# Mutating a minibinder against a DUF2383 protein

The target is a DUF2383 domain-containing protein from Rhodanobacteraceae.

Target sequence: MPQYLPVSACNALIRRSIDLRQLYRHAATACEPGLRMVLNDNVHTLDLLIADLQAQLRDRGGRPCRHGSWRGTVRRHLAGWLVRTAARRDSAWIHVLAHDESGLLNRFEQAIAAAPAEAVLVLRRQLPRLRGIHLDMHSLGGTARY

Starting minibinder: SELEEFLAELRPYLREAFTLIYKIMNPNNKDGLTPDEKKEDIEELVDFSVDVIGDIIREYLAEAEAAN

Structure prediction before any mutation:
Amino acid sequence: MPQYLPVSACNALIRRSIDLRQLYRHAATACEPGLRMVLNDNVHTLDLLIADLQAQLRDRGGRPCRHGSWRGTVRRHLAGWLVRTAARRDSAWIHVLAHDESGLLNRFEQAIAAAPAEAVLVLRRQLPRLRGIHLDMHSLGGTARY
Amino acid sequence: SELEEFLAELRPYLREAFTLIYKIMNPNNKDGLTPDEKKEDIEELVDFSVDVIGDIIREYLAEAEAAN
């Protein structure tokens, strides 16, 4: 019998991923053209990640969520408000995104660790994408915070 | 450091604020979260806020030092 993550657990990850994508989109509207291009590339990577998770859930008969959470909306507005007080807005956005991306990566890793390997193959396949985004943001910010 | 102490002291106030926001936005646990999931979500908002506030202050401090 094939094992899958519960639909609710998969949707929680999809929703959190959508939250991160929306944060990237918001930041991209406020950043200089060079940085904006990197952020938009990461939006595309997140588009692919979200679509893959939604398709897998749909293929197993689940109903994938299509929008983010109120918590992500709070984070996005809070970040926008706080970044306006920053000395260097682009640098502040990079750190905000790095922090939010690290949170998403951690949730993916926790879900993968808590379930049998065959149940989380679709999640494991997303790790290179998430780690790539993680490296992009930490390279732009100089030294990553842990 | 003085900044890290300030940020640590800020955390419980942020936690209280987000706990209240959680009650307003998710009345009667409409999202169906376990107590542990709710606590984790609130801590994520606190961590996010402290991190952003800390980075902003550190940037101002770095600029002040560079100006001398």

All structures and binding effects here come from computation, not experiment.

## Candidate 1

D41Q, V52M and E59T alter the binder's second helix. The starting design has no reliable placement on the target, so the old residues' contacts are unknown. The candidate is predicted to bind more weakly. Its placement is also uncertain, and the start remains the incumbent.

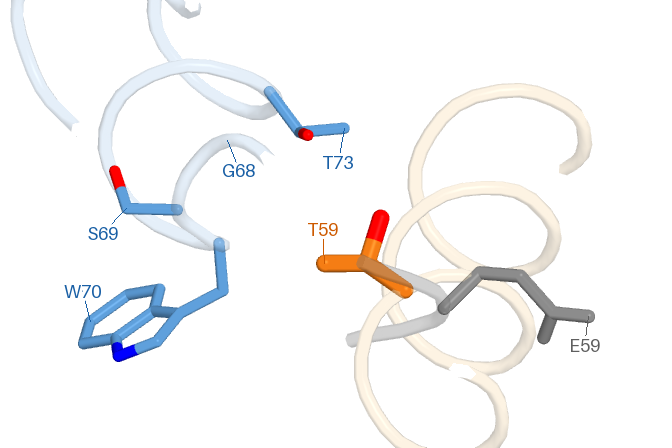
E59T near target Ser69, Trp70 and Thr73, with the old binder overlaid on the new pose (old side chain gray, new orange, target residues blue). Only one of the repeated predictions is pictured each time, with dashes for its possible hydrogen bonds; the text counts only contacts that most of the models share.

## Candidate 2

D41Q, D51A and R58E replace three charged second-helix residues whose partners are unknown. Predicted binding is weaker, with no dependable model to explain why.

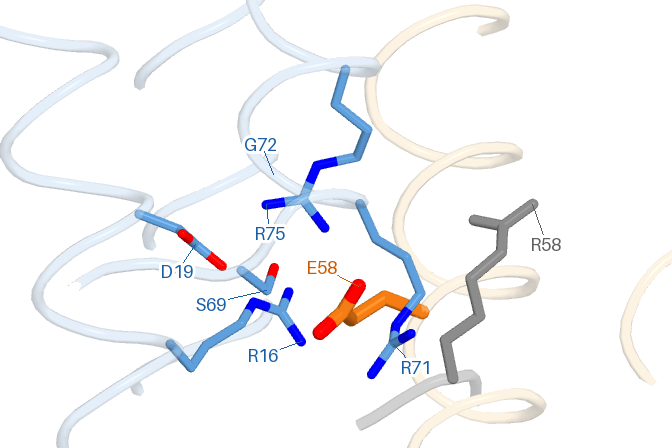
R58E near target Arg16, Arg71 and Arg75, with the old binder overlaid.

## Candidate 3

Y22I in the first helix joins E40A and E63T in the second, all at sites without assignable contacts. This candidate is predicted to bind more weakly, and its docking stays unresolved.

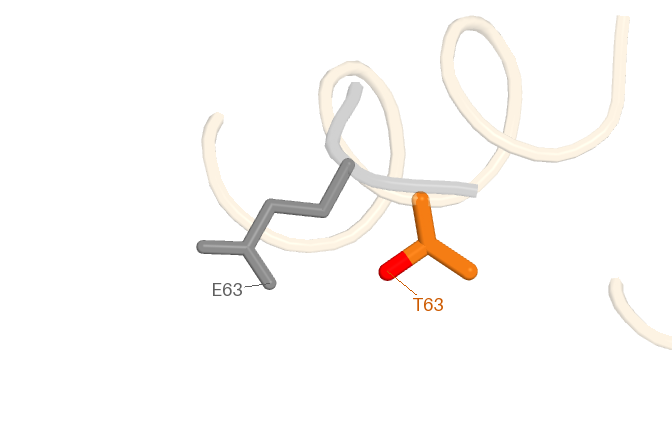
E63T, with the old binder overlaid and no target residue close enough to draw.

## Candidate 4

D47T swaps a second-helix aspartate of unknown role for a neutral, branched side chain. Modelled binding weakens. Threonine suits helices poorly, but the uncertain structure cannot establish a cause.

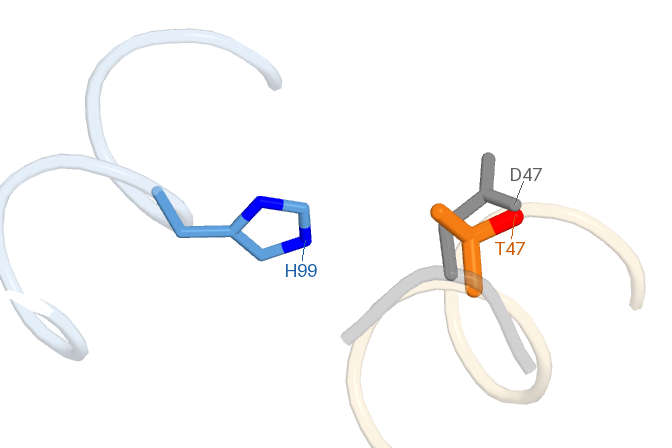
D47T near target His99.

## Candidate 5

D41W, E44R and V52Y enlarge three second-helix residues with no established partners. The prediction is weaker binding, again without a trustworthy placement.

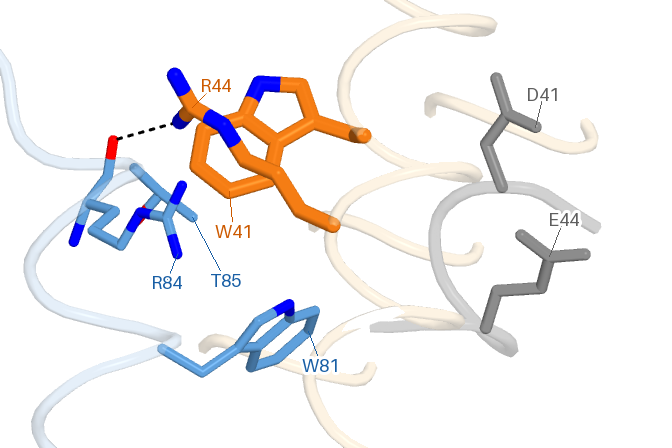
E44R and D41W near target Trp81, Arg84 and Thr85, with the old binder overlaid.

## Candidate 6

Y22V, E44Y and F48I span both helices, at sites whose contacts are still undefined. The candidate is expected to bind more weakly for reasons its uncertain model cannot reveal, so the start is kept.

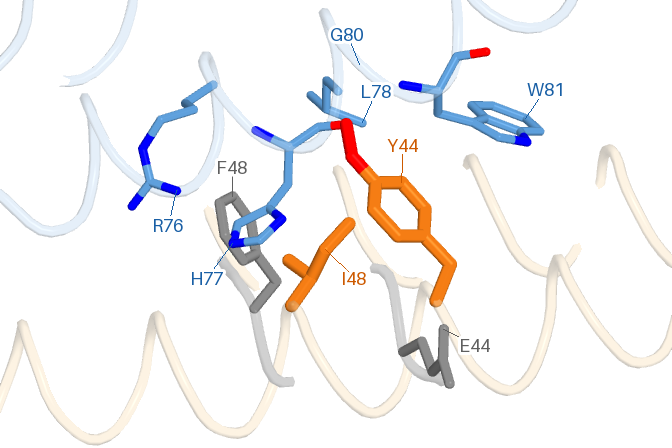
E44Y and F48I near target Arg76, Leu78 and Trp81, with the old binder overlaid.

## Candidate 7

L20E changes the first helix, K30R the connecting loop and Y60R the second helix. None of the old residues has a known partner. The candidate is predicted to bind more tightly and becomes the incumbent.

An interface can now be read. Binder Arg60 hydrogen-bonds to the backbone of target Thr85 and Ala86 and rests against Ala87, while binder Glu20 and Arg30 make no consistent contact. Arginine is a good donor to backbone carbonyls and may anchor this end of the helix, although the three mutations are not tested separately.

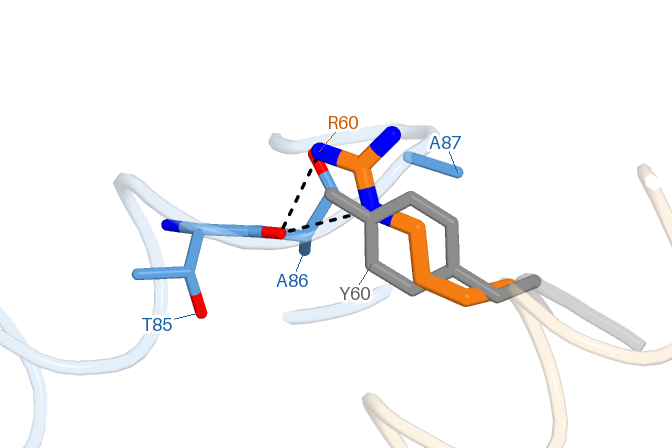
Y60R beside target Thr85, Ala86 and Ala87.

## Candidate 8

A8P in the first helix and K38I in the second replace residues with no regular hold on the target. Predicted binding becomes much tighter, and both mutations are carried forward.

Neither new residue engages the target, and binder Glu59 loses its contact with target Arg88. The contacts do not explain this gain; an effect on the binder's own shape is possible.

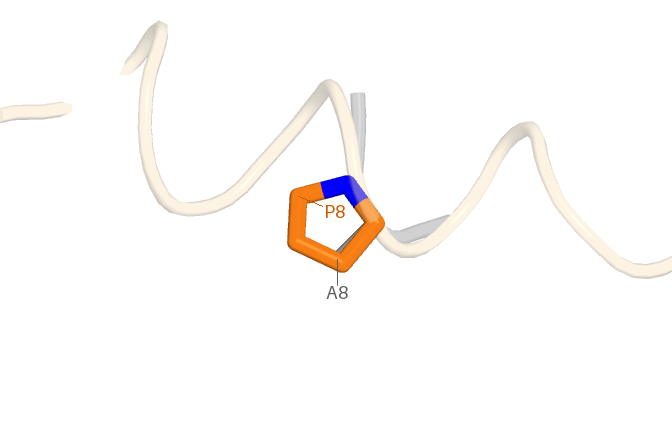
A8P, with no target residue close enough to draw.

## Candidate 9

D55Y puts an aromatic ring on the second helix, where aspartate has no lasting contact. The candidate is predicted to bind more tightly and takes over as incumbent.

Binder Tyr55 lies against target Ser91, Ala92 and His95, probably covering surface that the short aspartate could not. Binder Asp51 shifts its hydrogen bond from target His99 to His95, binder Phe48 reaches target His99, and binder Glu59 bonds to the backbone of target Ala87.

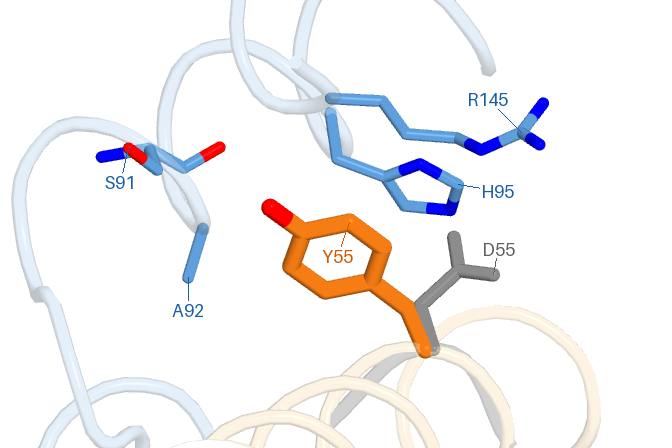
D55Y with target Ser91, Ala92, His95 and Arg145.

## Candidate 10

Y22N and E59Q come together. Binder Tyr22 touches target Trp70, while binder Glu59 bonds to the backbone of target Ala87 and leans on Ala87 and Arg88. Predicted binding is about the same, so the incumbent stays.

Asn22 still meets the tryptophan, and Gln59 retains the glutamate's contacts while adding a bond to the target's Arg88 backbone. The charge at 59 therefore seems dispensable.

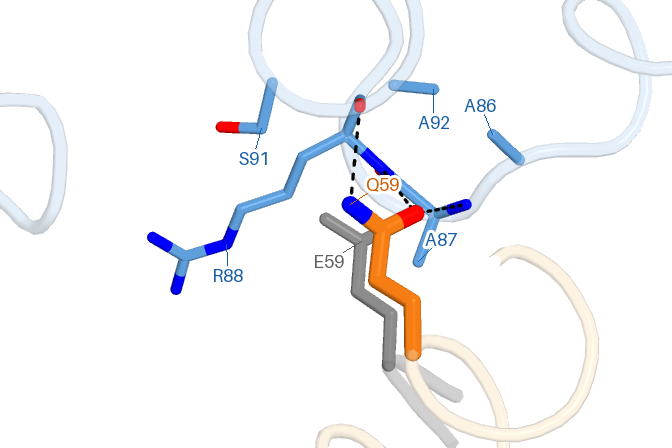
E59Q beside target Ala86, Ala87 and Arg88.

## Candidate 11

E2A trims a first-helix glutamate that does not engage the target. Modelled binding is essentially unchanged, and the mutation is not kept. Alanine makes no stable contact either, as fits a site outside the interface.

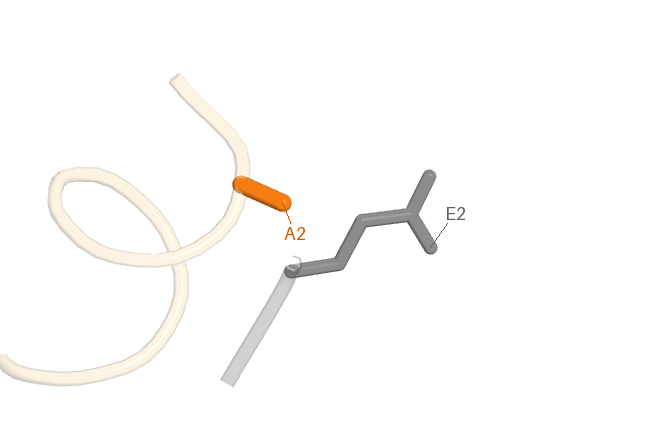
E2A, with no target residue close enough to draw.

## Candidate 12

D41W and E44W replace two second-helix acids. Binder Asp41 hydrogen-bonds to target Trp70 and forms a salt bridge with Arg71. Binder Glu44 bridges target Arg16, Arg71, Arg75 and Arg107. The candidate is predicted to bind much more weakly.

Trp41 touches target Trp70 and Arg71, and Trp44 touches target Arg16 and Arg75, but the salt bridges vanish. Binder Phe18, Met25 and Ile42 also lose contacts. Bulk is apparently a poor substitute for negative charge in this arginine cluster.

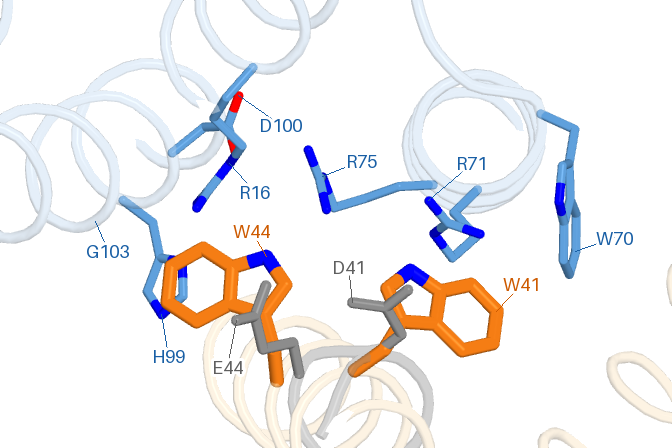
E44W and D41W among target Arg16, Trp70, Arg71 and Arg75.

## Candidate 13

Y55F removes the hydroxyl from the ring lying against target Ser91, Ala92 and His95. Predicted binding hardly changes, and the incumbent keeps tyrosine. Phenylalanine meets the same three residues, suggesting that the ring is what matters.

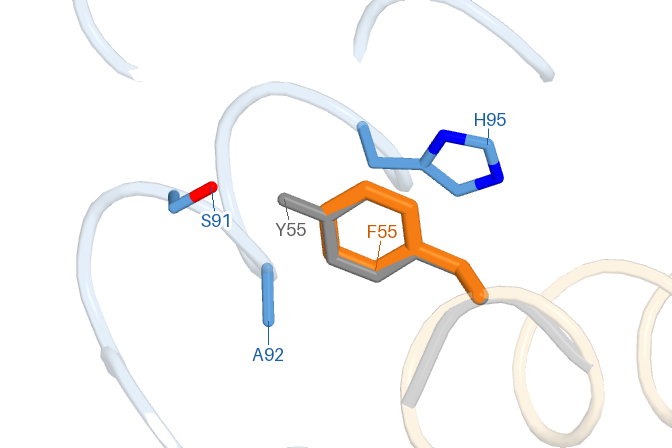
Y55F beside target Ser91, Ala92 and His95.

## Candidate 14

E44H, S49M and R60M alter the second helix. Binder Glu44 pairs with four target arginines, binder Ser49 grazes target Leu78, and binder Arg60 bonds to the target's Thr85 backbone. The prediction is much weaker binding.

His44 hydrogen-bonds only to target Arg71, and Met60 merely brushes target Thr85 and Ala87. Met49 settles against target Leu78 and Leu82, but binder Phe48 loses its contact with Leu78. The missing polar interactions probably outweigh any added hydrophobic contact.

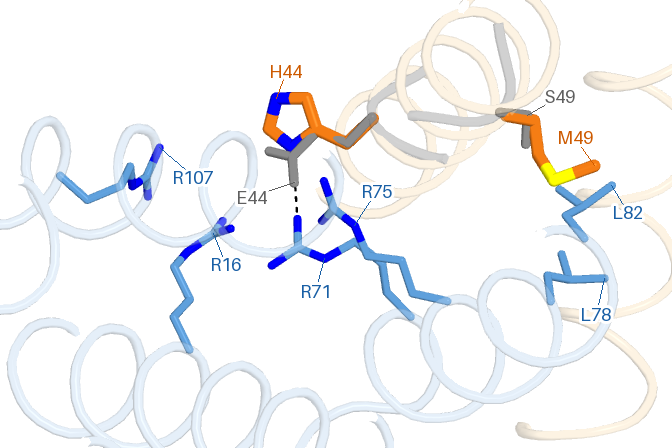
E44H and S49M with target Arg16, Arg71, Arg75, Leu78, Leu82 and Arg107.

## Candidate 15

M25S shortens a first-helix residue that covers target Trp70, Thr73 and Val74. The candidate is predicted to bind about as tightly as the incumbent, which stays.

Ser25 hydrogen-bonds to target Trp70, perhaps offsetting the lost packing. Binder Asp41 gives up its own bond to that tryptophan, and binder Glu40 its salt bridge to target Arg107, so not every polar contact appears essential.

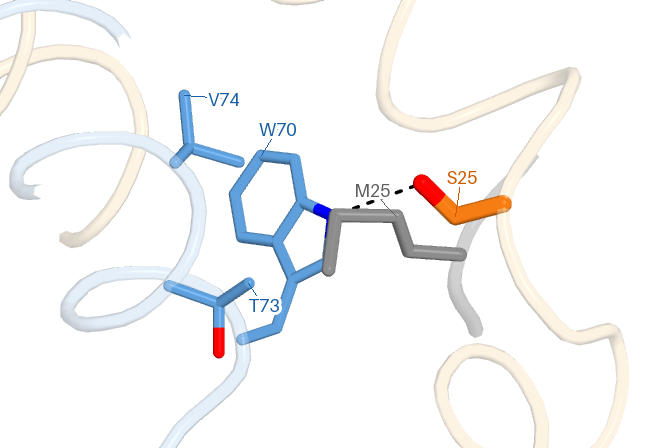
M25S beside target Trp70, Thr73 and Val74.

## Candidate 16

E44K, F48M and E63K change the second helix. Binder Glu44 sits among the target arginines, and binder Glu63 pairs with target Arg88. Binder Phe48 nestles against target Arg75, Leu78, Ala79, Val96 and His99. Modelled binding is much weaker.

Lys44 brings positive charge close to target Arg16, Arg71 and Arg107. Met48 retains only target Arg75 and Leu78, and Lys63 loses the salt bridge. Repulsion and reduced packing could both contribute.

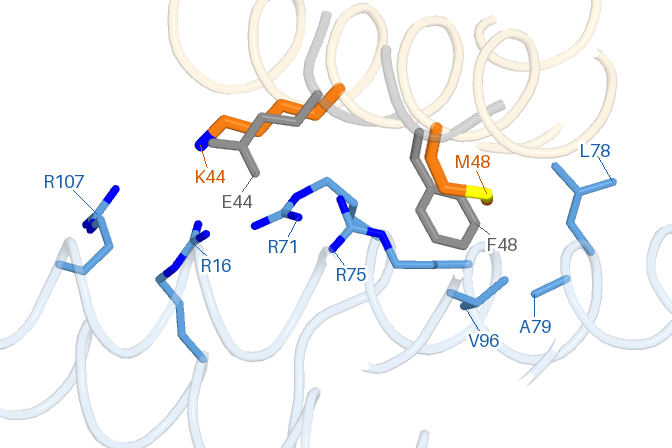
E44K and F48M with target Arg16, Arg71, Arg75, Leu78, Val96 and Arg107.

## Candidate 17

D31L, in the binder's loop, accompanies E44K and E59F. Binder Asp31 has no regular partner, Glu44 holds the target's arginine cluster, and Glu59 bonds to the target's Ala87 backbone. This candidate is expected to bind much more weakly.

Leu31 reaches target Trp70, but Lys44 faces the like charge of target Arg71, and Phe59 touches target Arg88 without the backbone bond. The charge reversal is a likely cause, though it is not isolated.

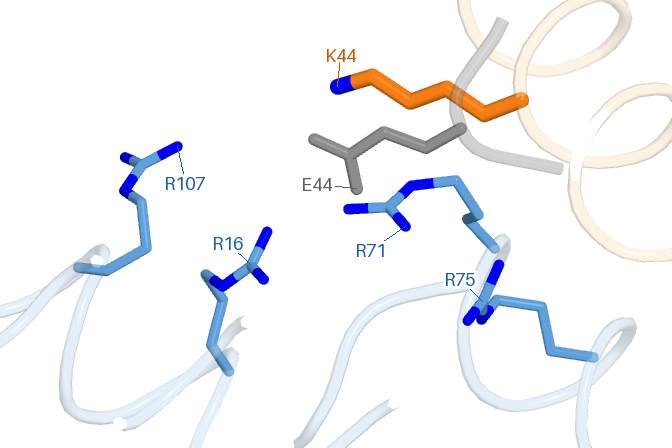
E44K among target Arg16, Arg71, Arg75 and Arg107.

## Candidate 18

D41Y and E59Y replace the binder acids that bond to target Trp70 and Arg71 and to the Ala87 backbone, respectively. Predicted binding is far weaker.

Both tyrosines touch the same neighbors but lose those polar bonds. Binder Phe18, Met25 and Ile42 shed the same contacts as in candidate 12, hinting that a large ring at 41 disturbs the fit around target Trp70.

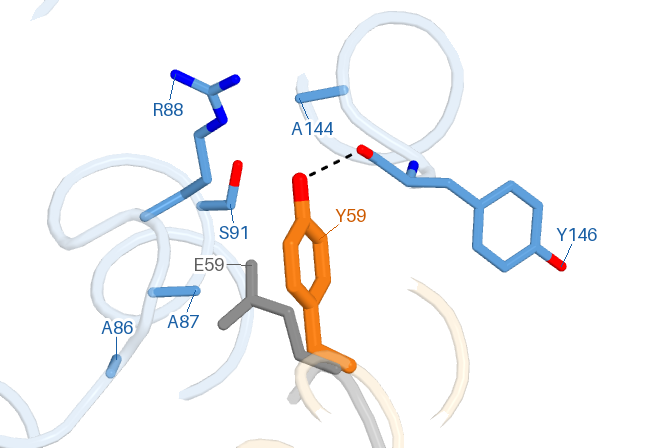
E59Y near target Ala86, Ala87, Arg88 and Ser91.

## Candidate 19

E44Q neutralizes the glutamate in the target's arginine cluster, and L45Y enlarges its neighbor, which fits among target Trp70, Arg71, Val74 and Arg75. The candidate is predicted to bind much more weakly.

Gln44 makes just a hydrogen bond to target Arg107. Tyr45 bonds to the target's Arg71 backbone but loses Trp70 and Arg75, and other binder contacts rearrange. Lost charge, crowding or both may be responsible.

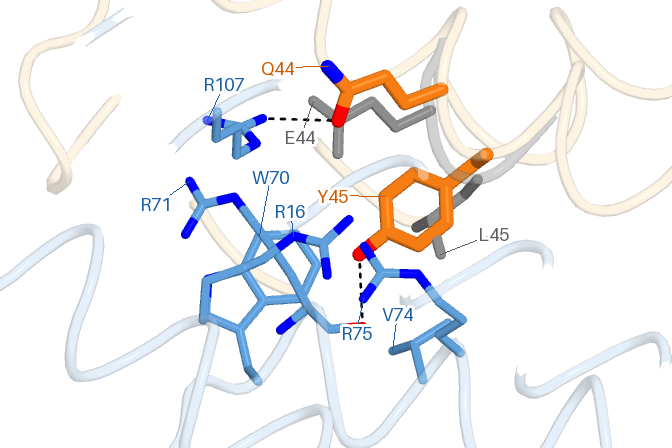
L45Y and E44Q with target Arg16, Trp70, Arg71, Val74, Arg75 and Arg107.

## What the target wants

Candidate 9 is the best design overall, carrying A8P, L20E, K30R, K38I, D55Y and Y60R. It is predicted to bind much more tightly than the start, with a confidently modelled interface.

Final sequence: SELEEFLPELRPYLREAFTEIYKIMNPNNRDGLTPDEIKEDIEELVDFSVDVIGYIIRERLAEAEAAN

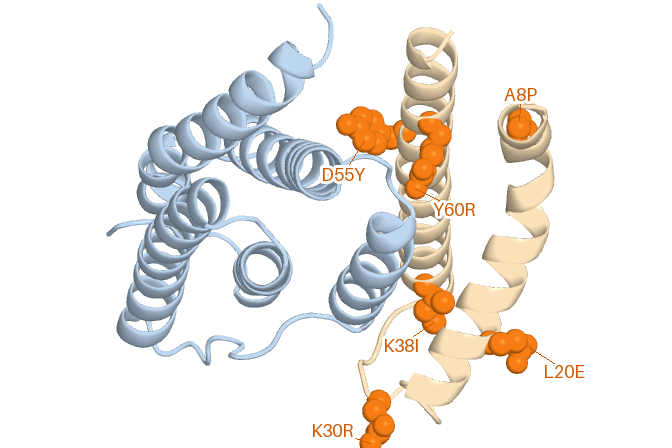
The final complex, with the target pale blue, the binder pale orange and side chains that differ from the start as orange spheres.

The predictions favor acids at binder positions 41 and 44, facing the target's arginine cluster. Every candidate that replaces either has weaker predicted binding, although always alongside other mutations.

Along the target helix from Trp70 to Leu82, the model favors hydrophobic side chains: binder Phe18, Ile42, Leu45, Phe48, Val52, Ile53 and Ile56, with some latitude at 22 and 25. The best-isolated gain is an aromatic ring at binder position 55, against target Ser91, Ala92 and His95, where tyrosine and phenylalanine serve about equally.

Around the target's Ala86 to Arg88 loop, the predictions favor polar partners: arginine at binder position 60, glutamate or glutamine at 59, and glutamate at 63. Binder Pro8 and Ile38 are worth retaining as a pair, though their predicted benefit is unexplained. The changes to avoid are positive or neutral residues at 44, large rings at 41, and trading salt bridges or backbone hydrogen bonds for bulk.